Engineer: The site on phosphoribosyl-ATP pyrophosphatase mixes acidic, basic and greasy side chains, mostly on helices. How does a nanobody suit all three?

Target: MGKPATKPAPKPSKQQDDKKSDLQQELVLQRLYDTVQSRRGTDPSLSHSARLMARGRNKIAQKFGEEAVECLIEAVNGNRKELIGESADVLYHLIVMWVDAGVSPEDVWTELKRREGTSGIAEKAARPKEKLG

Starting nanobody: QVQLVETGGGLVQAGGSLRLSCATSGFTFSRYTEGWYRQAPGKERELVASIYLDGDTDYADSVKGRFTISRDNAKNTISLEMNSLKPDDTAVYYCNIQDMYWDPFKNWGQGTQVTVSS

Predicted starting complex, target first:
């Protein structure tokens, strides 16, 4: 009677640290969303996010567009440090737009996961099909 | 490290003018909105005027048309021109910067007293 082969357990690796770092980065965006959401409807004098949201949807969109252009400029010019900063500003203003519209990061991640799950690679690799009559 | 020093306060008669100045150091302009705040005795601190990175400005209703905020990046200063002053403008005035993302309250200075007599 053959026993299943026992493989040594892999040691924790830098790849696991990279995976945890990715989760921490995802948590940062969720924390930013939570922070912006907590400012919704609060006194505009107490936070930038509260003031921006009180100024309204058109102003929020204007600020996002401005940061997107600044991000593009730094990318084209090869200014890595500035691109990192402008990218953070773009993400922030995108989060403000989501809060204003009632969209959560989870809504967006769910859509991205849906698209990943329908990719040719993902569909080919894992396609258990349950037939529903 | 962000440092903020307010100057320009004083005693002035109603209808008069003052110009407040805030010397700034230790910050980058890409992440911050700058503003002037005031706190009258027994009241909470309130935003008076703000200036965004792109130069756009915003004002409390009580000061619109009378106060003007400006920023001089070459001198690292933020200014508040105050015209047509009223006794209700009496307060300690503070400049501050707000981190757009996280914490709106940091690095308060000592402020500068503005007293408007009738």
């Amino acid at each position: 009677m053959g026993k299943p082969a026992t493989k040594p357990a892999p040691k924790p690796s830098k790849q696991q640290d990279d995976k945890k770092s990715d989760l921490q980065q995802e948590l940062v965006l969720q924390r930013l969303y939570d922070t912006v959401q907590s400012r919704r409807g609060t006194d505009p004098s107490l936070s930038h996010s509260a003031r921006l949201m009180a100024r309204g949807r058109n102003k929020i969109a204007q600020k996002f567009g401005e940061e997107a252009v600044e991000c593009l400029i730094e990318a084209v010019n090869g200014n890595r440090k500035e691109l990192i900063g402008e990218s953070a500003d773009v993400l922030y203003h995108l989060i403000v737009m989501w809060v204003d519209a009632g969209v959560s990061p989870e809504d967006v991640w769910t859509e991205l996961k849906r698209r990943e799950g329908t990719s040719g690679i993902a569909e080919k690799a894992a396609r258990p099909k349950e037939k529903l009559g | 490290q962000v440092q903020l020093v307010e100057t320009g306060g004083g005693l002035v008669q109603a209808g008069g003018s003052l110009r407040l100045s805030c010397a700034t150091s230790g910050f980058t302009f890409s992440r911050y909105t700058e503003g002037w705040y005031r706190q009258a005795p027994g009241k909470e601190r309130e935003l008076v005027a703000s200036i965004y990175l792109d130069g756009d400005t915003d004002y409390a209703d009580s000061v619109k048309g009378r106060f003007t905020i400006s920023r001089d990046n070459a001198k690292n200063t933020i200014s508040l021109e105050m015209n047509s002053l009223k006794p209700d403008d009496t307060a300690v005035y503070y400049c501050n910067i707000q981190d757009m993302y996280w914490d709106p309250f940091k690095n308060w200075g000592q402020g500068t007293q503005v007293t408007v007599s009738s």

Analyst: Each structure and verdict here is a prediction from a modeled interface, not a measurement. Numbering runs sequentially along each chain, without an antibody scheme. The starting design is our first template, and each mutant is compared with the template of the moment.

Engineer: What does asparagine in place of Tyr101, in CDR3, do?

Analyst: It ranks worse. The tyrosine lies against the target's Leu32, Ala88, Asp89 and Tyr92, hydrogen bonding to Asp89 and nearby backbone. With asparagine, no reliable binding mode emerges, perhaps because a small amide cannot cover that patch.

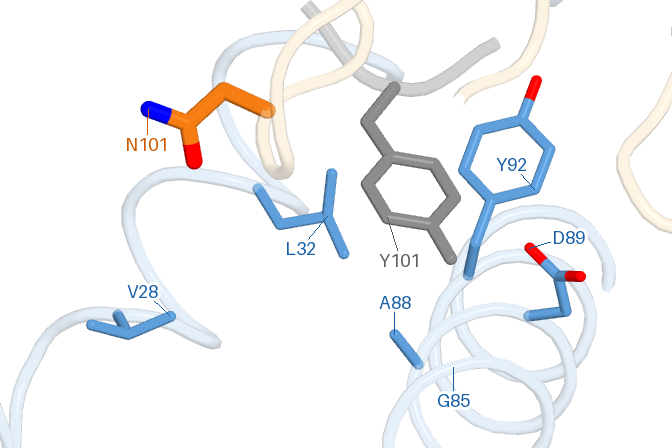
Asparagine in place of Tyr101 near the target's Leu32, Asp89 and Tyr92, with the old side chain gray, the new orange and target residues blue. Throughout, dashed lines are the polar contacts of just the one model drawn; the text follows the consensus of the predictions, so the two can differ.

Engineer: And lysine in place of Asp58, in CDR2?

Analyst: The ranking holds about level, so the template stays. Aspartate only grazes the target's Arg51. Lysine rests against target Ser45, but the binder's Asp56 loses its salt bridge to Arg55, possibly offsetting that.

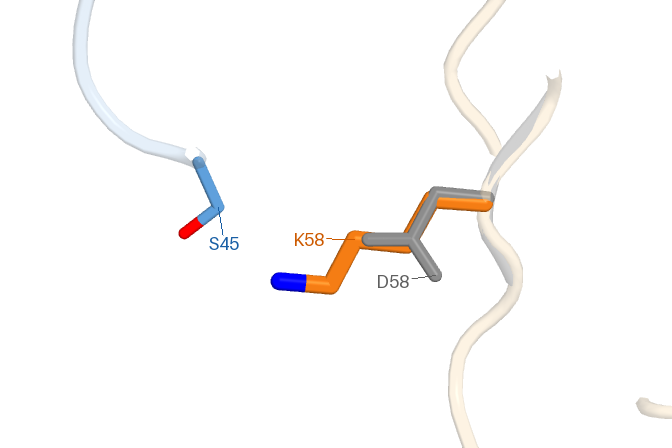
Lysine in place of Asp58 beside target Ser45, with the old binder laid onto the new pose.

Engineer: What about isoleucine in place of Trp102, in CDR3?

Analyst: That ranks worse. Tryptophan covers the target's Val28, Arg31 and Leu32, while its backbone hydrogen bonds to Arg39. The mutant cannot be placed with confidence, suggesting that greasiness without the broad ring is insufficient.

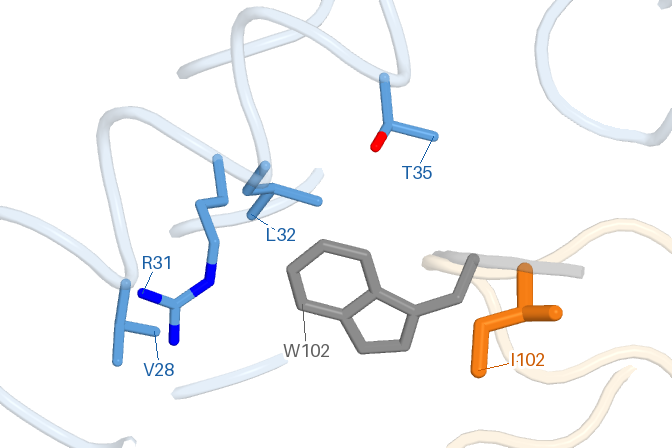
Isoleucine in place of Trp102 near the target's Val28, Arg31, Leu32 and Thr35.

Engineer: Phenylalanine in place of Tyr101?

Analyst: It ranks about the same, and the template is unchanged. Phenylalanine keeps the packing against the target's Leu32, Ala88, Asp89 and Tyr92 but drops the hydrogen bonds. I infer that the ring matters more than the hydroxyl.

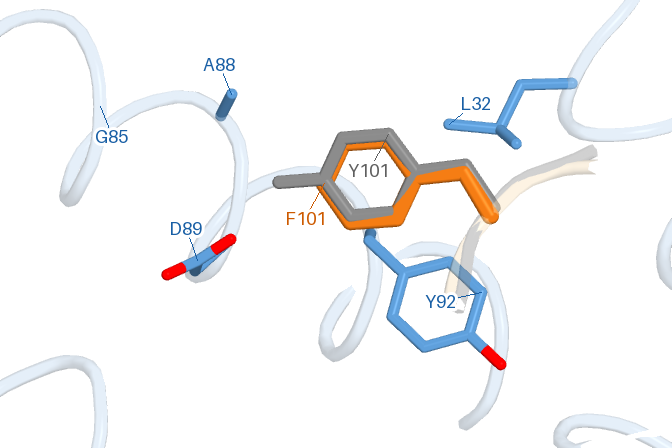
Phenylalanine in place of Tyr101 near the target's Leu32, Ala88, Asp89 and Tyr92.

Engineer: Suppose we combine proline in place of Ser30, serine in place of Thr33, leucine in place of Tyr101 and tyrosine in place of Phe105.

Analyst: Together they rank worse, with no dependable pose. In the template, Ser30 and Phe105 make no lasting contact, and Thr33 just brushes target His48. Losing the ring at 101 is a plausible cause, though not isolated.

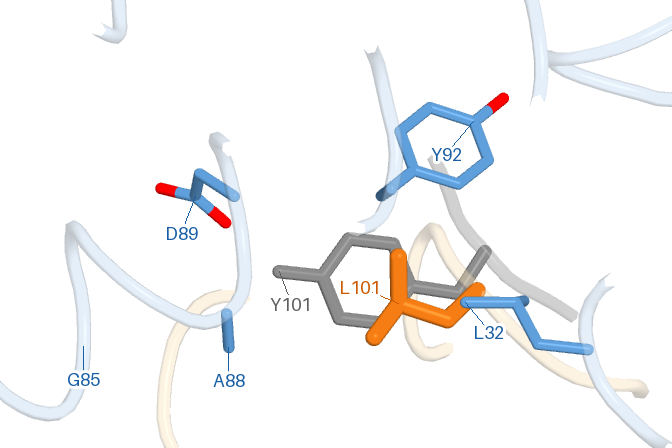
Leucine in place of Tyr101 near the target's Leu32, Asp89 and Tyr92.

Engineer: How does glutamate in place of Tyr52, in CDR2, fare?

Analyst: It ranks far better and becomes the template. Tyrosine leans on the target's Arg51, whereas glutamate lies against His48 and forms salt bridges with Arg55 and Lys63. The binder's Asp56 also gains a bridge to Lys63, and its Arg31 meets target Asp89. An acid seems well matched to this basic stretch.

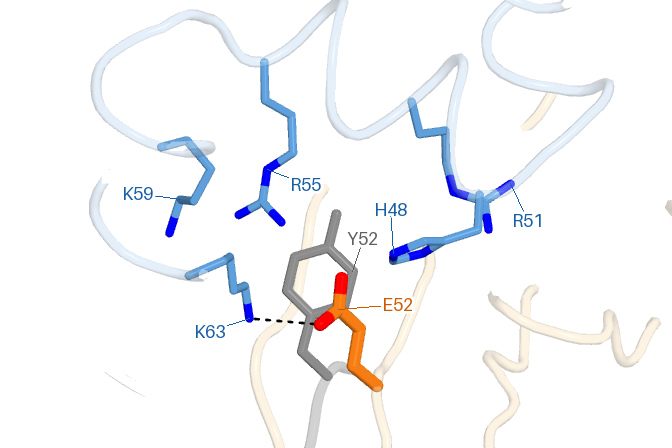
Glutamate in place of Tyr52 near the target's His48, Arg55 and Lys63.

Engineer: Glycine in place of Lys106, in CDR3?

Analyst: The mutant ranks worse. Neither residue has a steady target contact, so the effect may be indirect, through loop flexibility. The binder's Tyr37 gains a hydrogen bond, but its Asp103 loses a salt bridge to target Arg39, and its Asp58 and Met100 lose some packing.

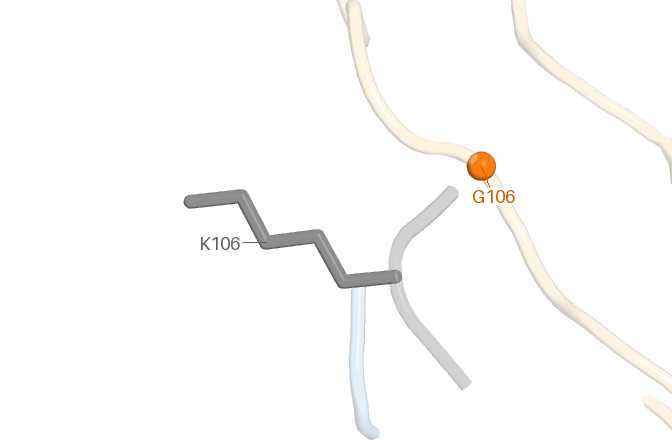
Glycine in place of Lys106, with the old binder laid onto the new pose and no target residue close enough to draw.

Engineer: Now take phenylalanine in place of Asp56, methionine in place of Gln98, aspartate in place of Tyr101 and isoleucine in place of Pro104.

Analyst: This set ranks far worse and yields no trustworthy pose. It removes Asp56's bridges to the target's Arg55, Lys59 and Lys63, along with Gln98's hydrogen bonds and Tyr101's ring. Pro104 hardly touches the target. The blame cannot be divided.

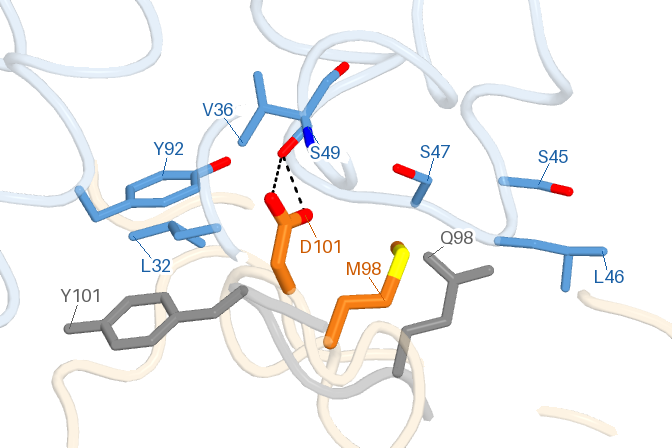
Aspartate in place of Tyr101 and methionine in place of Gln98, near the target's Leu32, Ser47 and Tyr92.

Engineer: What of tyrosine in place of Glu52, glutamate in place of Asp58, methionine in place of Gln98 and isoleucine in place of Met100?

Analyst: Far worse is the ranking, and the pose is uncertain. In the template, Glu52 and Asp58 both pair with target Arg55, and Met100 sits against His48 and Tyr92. Reverting position 52 probably hurts, but the others may contribute.

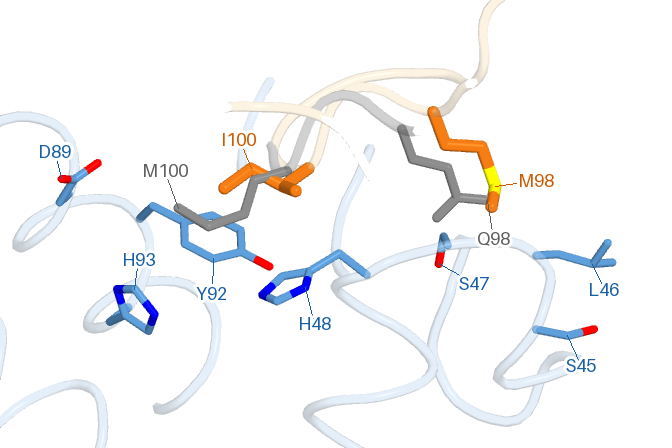
Isoleucine in place of Met100 and methionine in place of Gln98, near the target's Ser47, His48 and Tyr92.

Engineer: Valine in place of Trp102?

Analyst: It ranks far worse. The ring's contact with the target's Arg31 and Leu32 gives way to no convincing pose. Like isoleucine, valine is branched and probably too small for this surface.

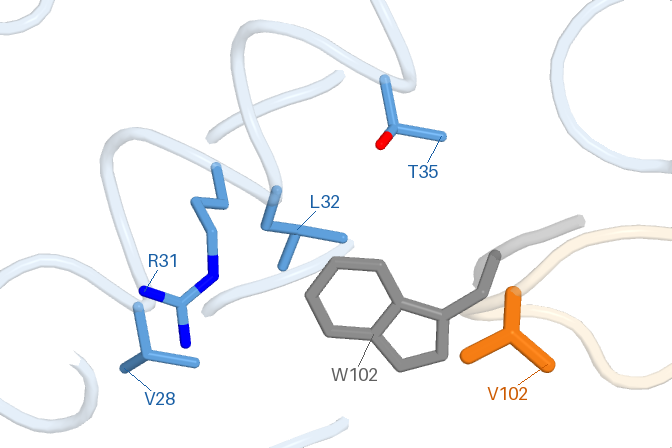
Valine in place of Trp102 near the target's Val28, Arg31 and Leu32.

Engineer: And isoleucine in place of Asp56, in CDR2?

Analyst: That substitution ranks far worse. Aspartate pairs with the target's Arg55, Lys59 and Lys63, while isoleucine keeps no stable contact. A hydrocarbon cannot balance those positive charges, which likely explains the drop.

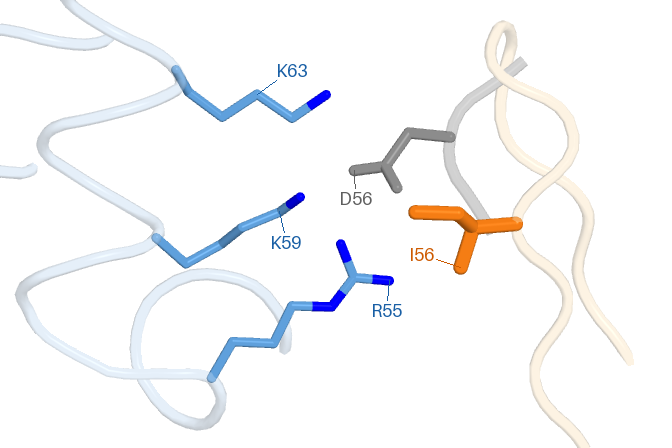
Isoleucine in place of Asp56 near the target's Arg55, Lys59 and Lys63.

Engineer: What does methionine in place of Gln98, in CDR3, do alone?

Analyst: It ranks worse. Glutamine hydrogen bonds to the target's Arg51 and His48 backbone, while methionine only nestles against Leu46 and Ser47. Packing apparently does not replace the amide's polar bonds.

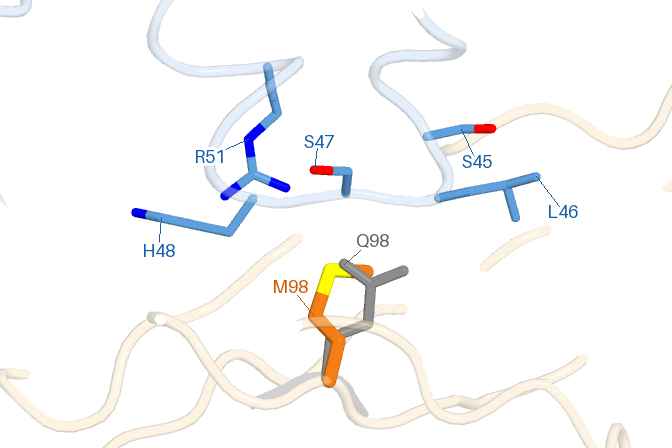
Methionine in place of Gln98 near the target's Leu46, Ser47, His48 and Arg51.

Engineer: Consider isoleucine in place of Thr33, lysine in place of Asp54, tyrosine in place of Met100 and glycine in place of Lys106.

Analyst: The combination ranks better, and all four enter the template. Asp54 bridges to target Lys63 but sits near the like-charged Glu66, whereas Lys54 pairs with the target's Glu67, Glu70, Glu86 and Asp89. Tyr100 keeps methionine's packing and adds contact and a hydrogen bond with target His93. Ile33 touches target His48 as threonine does, and Gly106 stays clear.

The pose shifts too, costing the binder's Asp56 its bridges to Arg55 and Lys59. No single substitution earns the credit, and Gly106, unfavorable alone earlier, may just be carried along.

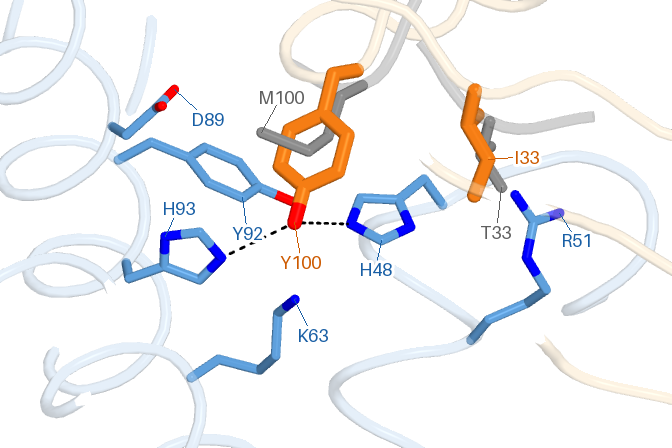
Tyrosine in place of Met100 and isoleucine in place of Thr33, near the target's His48, Tyr92 and His93.

Engineer: How about lysine in place of Asp103, in CDR3?

Analyst: The result ranks worse. Aspartate forms a salt bridge with the target's Arg39 and hydrogen bonds to Ser47 and the His48 backbone. Lysine scarcely reaches Arg39, whose charge it shares.

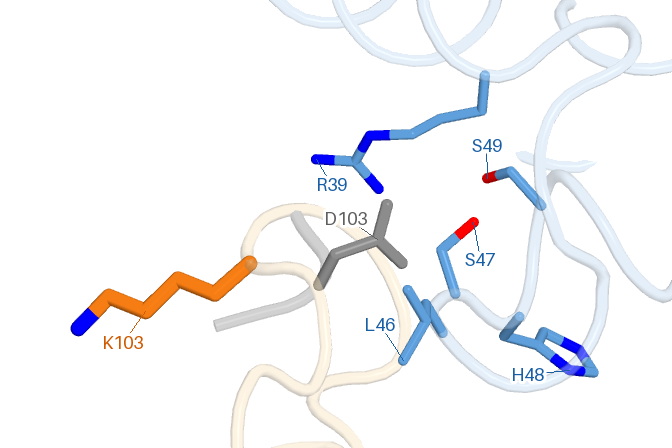
Lysine in place of Asp103 near the target's Arg39, Ser47 and His48.

Engineer: And proline in place of Asp103?

Analyst: Proline ranks far worse. It retains only packing against target Ser47, and the binder's Gln98 loses hydrogen bonds, despite new salt bridges elsewhere. Both replacements suggest that the carboxylate anchors this loop, and proline may also distort the backbone.

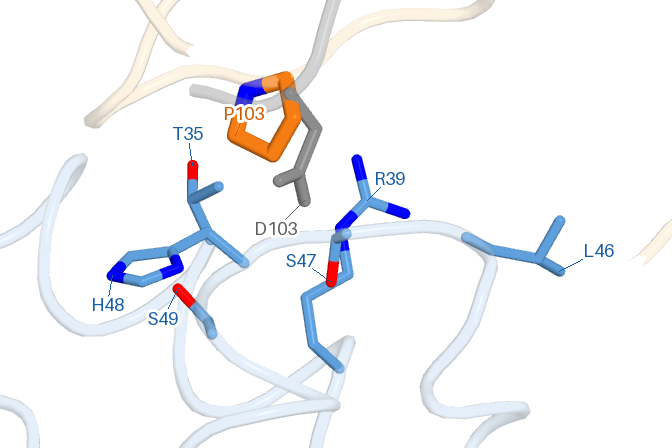
Proline in place of Asp103 near the target's Arg39, Ser47 and His48.

Engineer: Next door, glutamate in place of Pro104?

Analyst: This ranks better and becomes the template. Neither residue holds a target contact, so local contacts do not explain it. The binder's Arg31 gains a bridge to target Glu67 and packing on Asp89, perhaps through a loop adjustment.

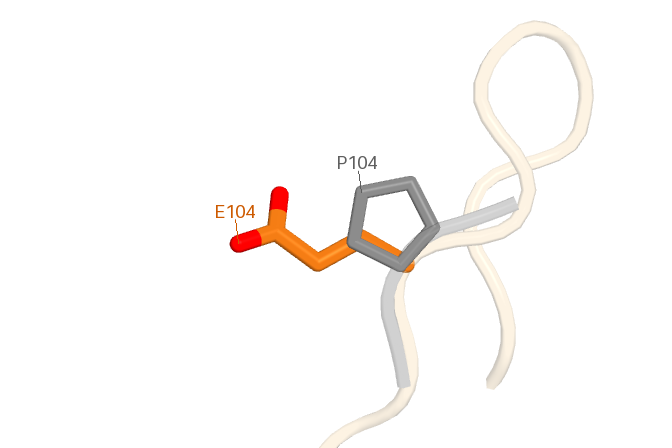
Glutamate in place of Pro104, with no target residue close enough to draw.

Engineer: What about asparagine in place of the binder's Arg31, glutamate in place of Ile33, proline in place of Asp58 and histidine in place of Tyr100?

Analyst: They rank far worse together. Position 31 loses its bridges to the target's Glu67 and Asp89, and position 58 its bridge to Arg55. His100 keeps only target His48, giving up Tyr92 and His93. Glu33 gains bonds to the target's His48 and Arg51, apparently too little to compensate.

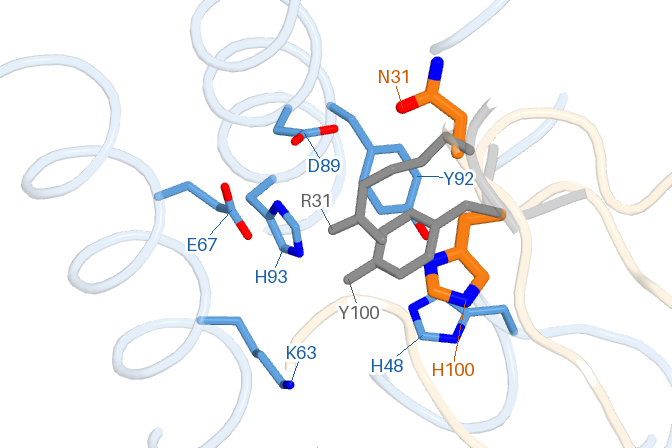
Histidine in place of Tyr100 and asparagine in place of binder Arg31, near the target's His48, Glu67, Asp89 and Tyr92.

Engineer: Which design comes out best overall?

Analyst: The template carrying Ile33, Glu52, Lys54, Tyr100, Glu104 and Gly106. It ranks far better than the start, with a confidently predicted interface.

Final nanobody: QVQLVETGGGLVQAGGSLRLSCATSGFTFSRYIEGWYRQAPGKERELVASIELKGDTDYADSVKGRFTISRDNAKNTISLEMNSLKPDDTAVYYCNIQDYYWDEFGNWGQGTQVTVSS

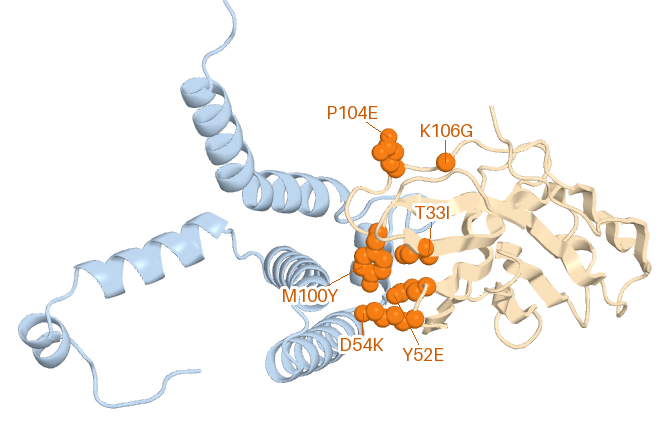
The final complex, with the target pale blue, the binder pale orange and side chains that differ from the start as orange spheres.

Engineer: So what does this target want from a binder?

Analyst: The predictions favor aromatics in CDR3: tyrosine or phenylalanine at 101 against the target's Ala88 and Tyr92, and tryptophan at 102 over Val28, Arg31 and Leu32. Beside them, the binder's Gln98 and Asp103 supply polar bonds around the target's Arg39, Ser47 and Arg51. In CDR2, acids at 52 and 56 suit the basic stretch around target Lys63.

The binder's Arg31 and Lys54 facing the acidic patch, Asp58 facing Arg55 and Tyr100 against His93 also fit, though their individual worth is less certain. Glutamate at 104 is favored without a direct contact. The predictions disfavor shrinking the rings at 101 and 102, making 56 or 98 greasy, and giving up the acid at 103.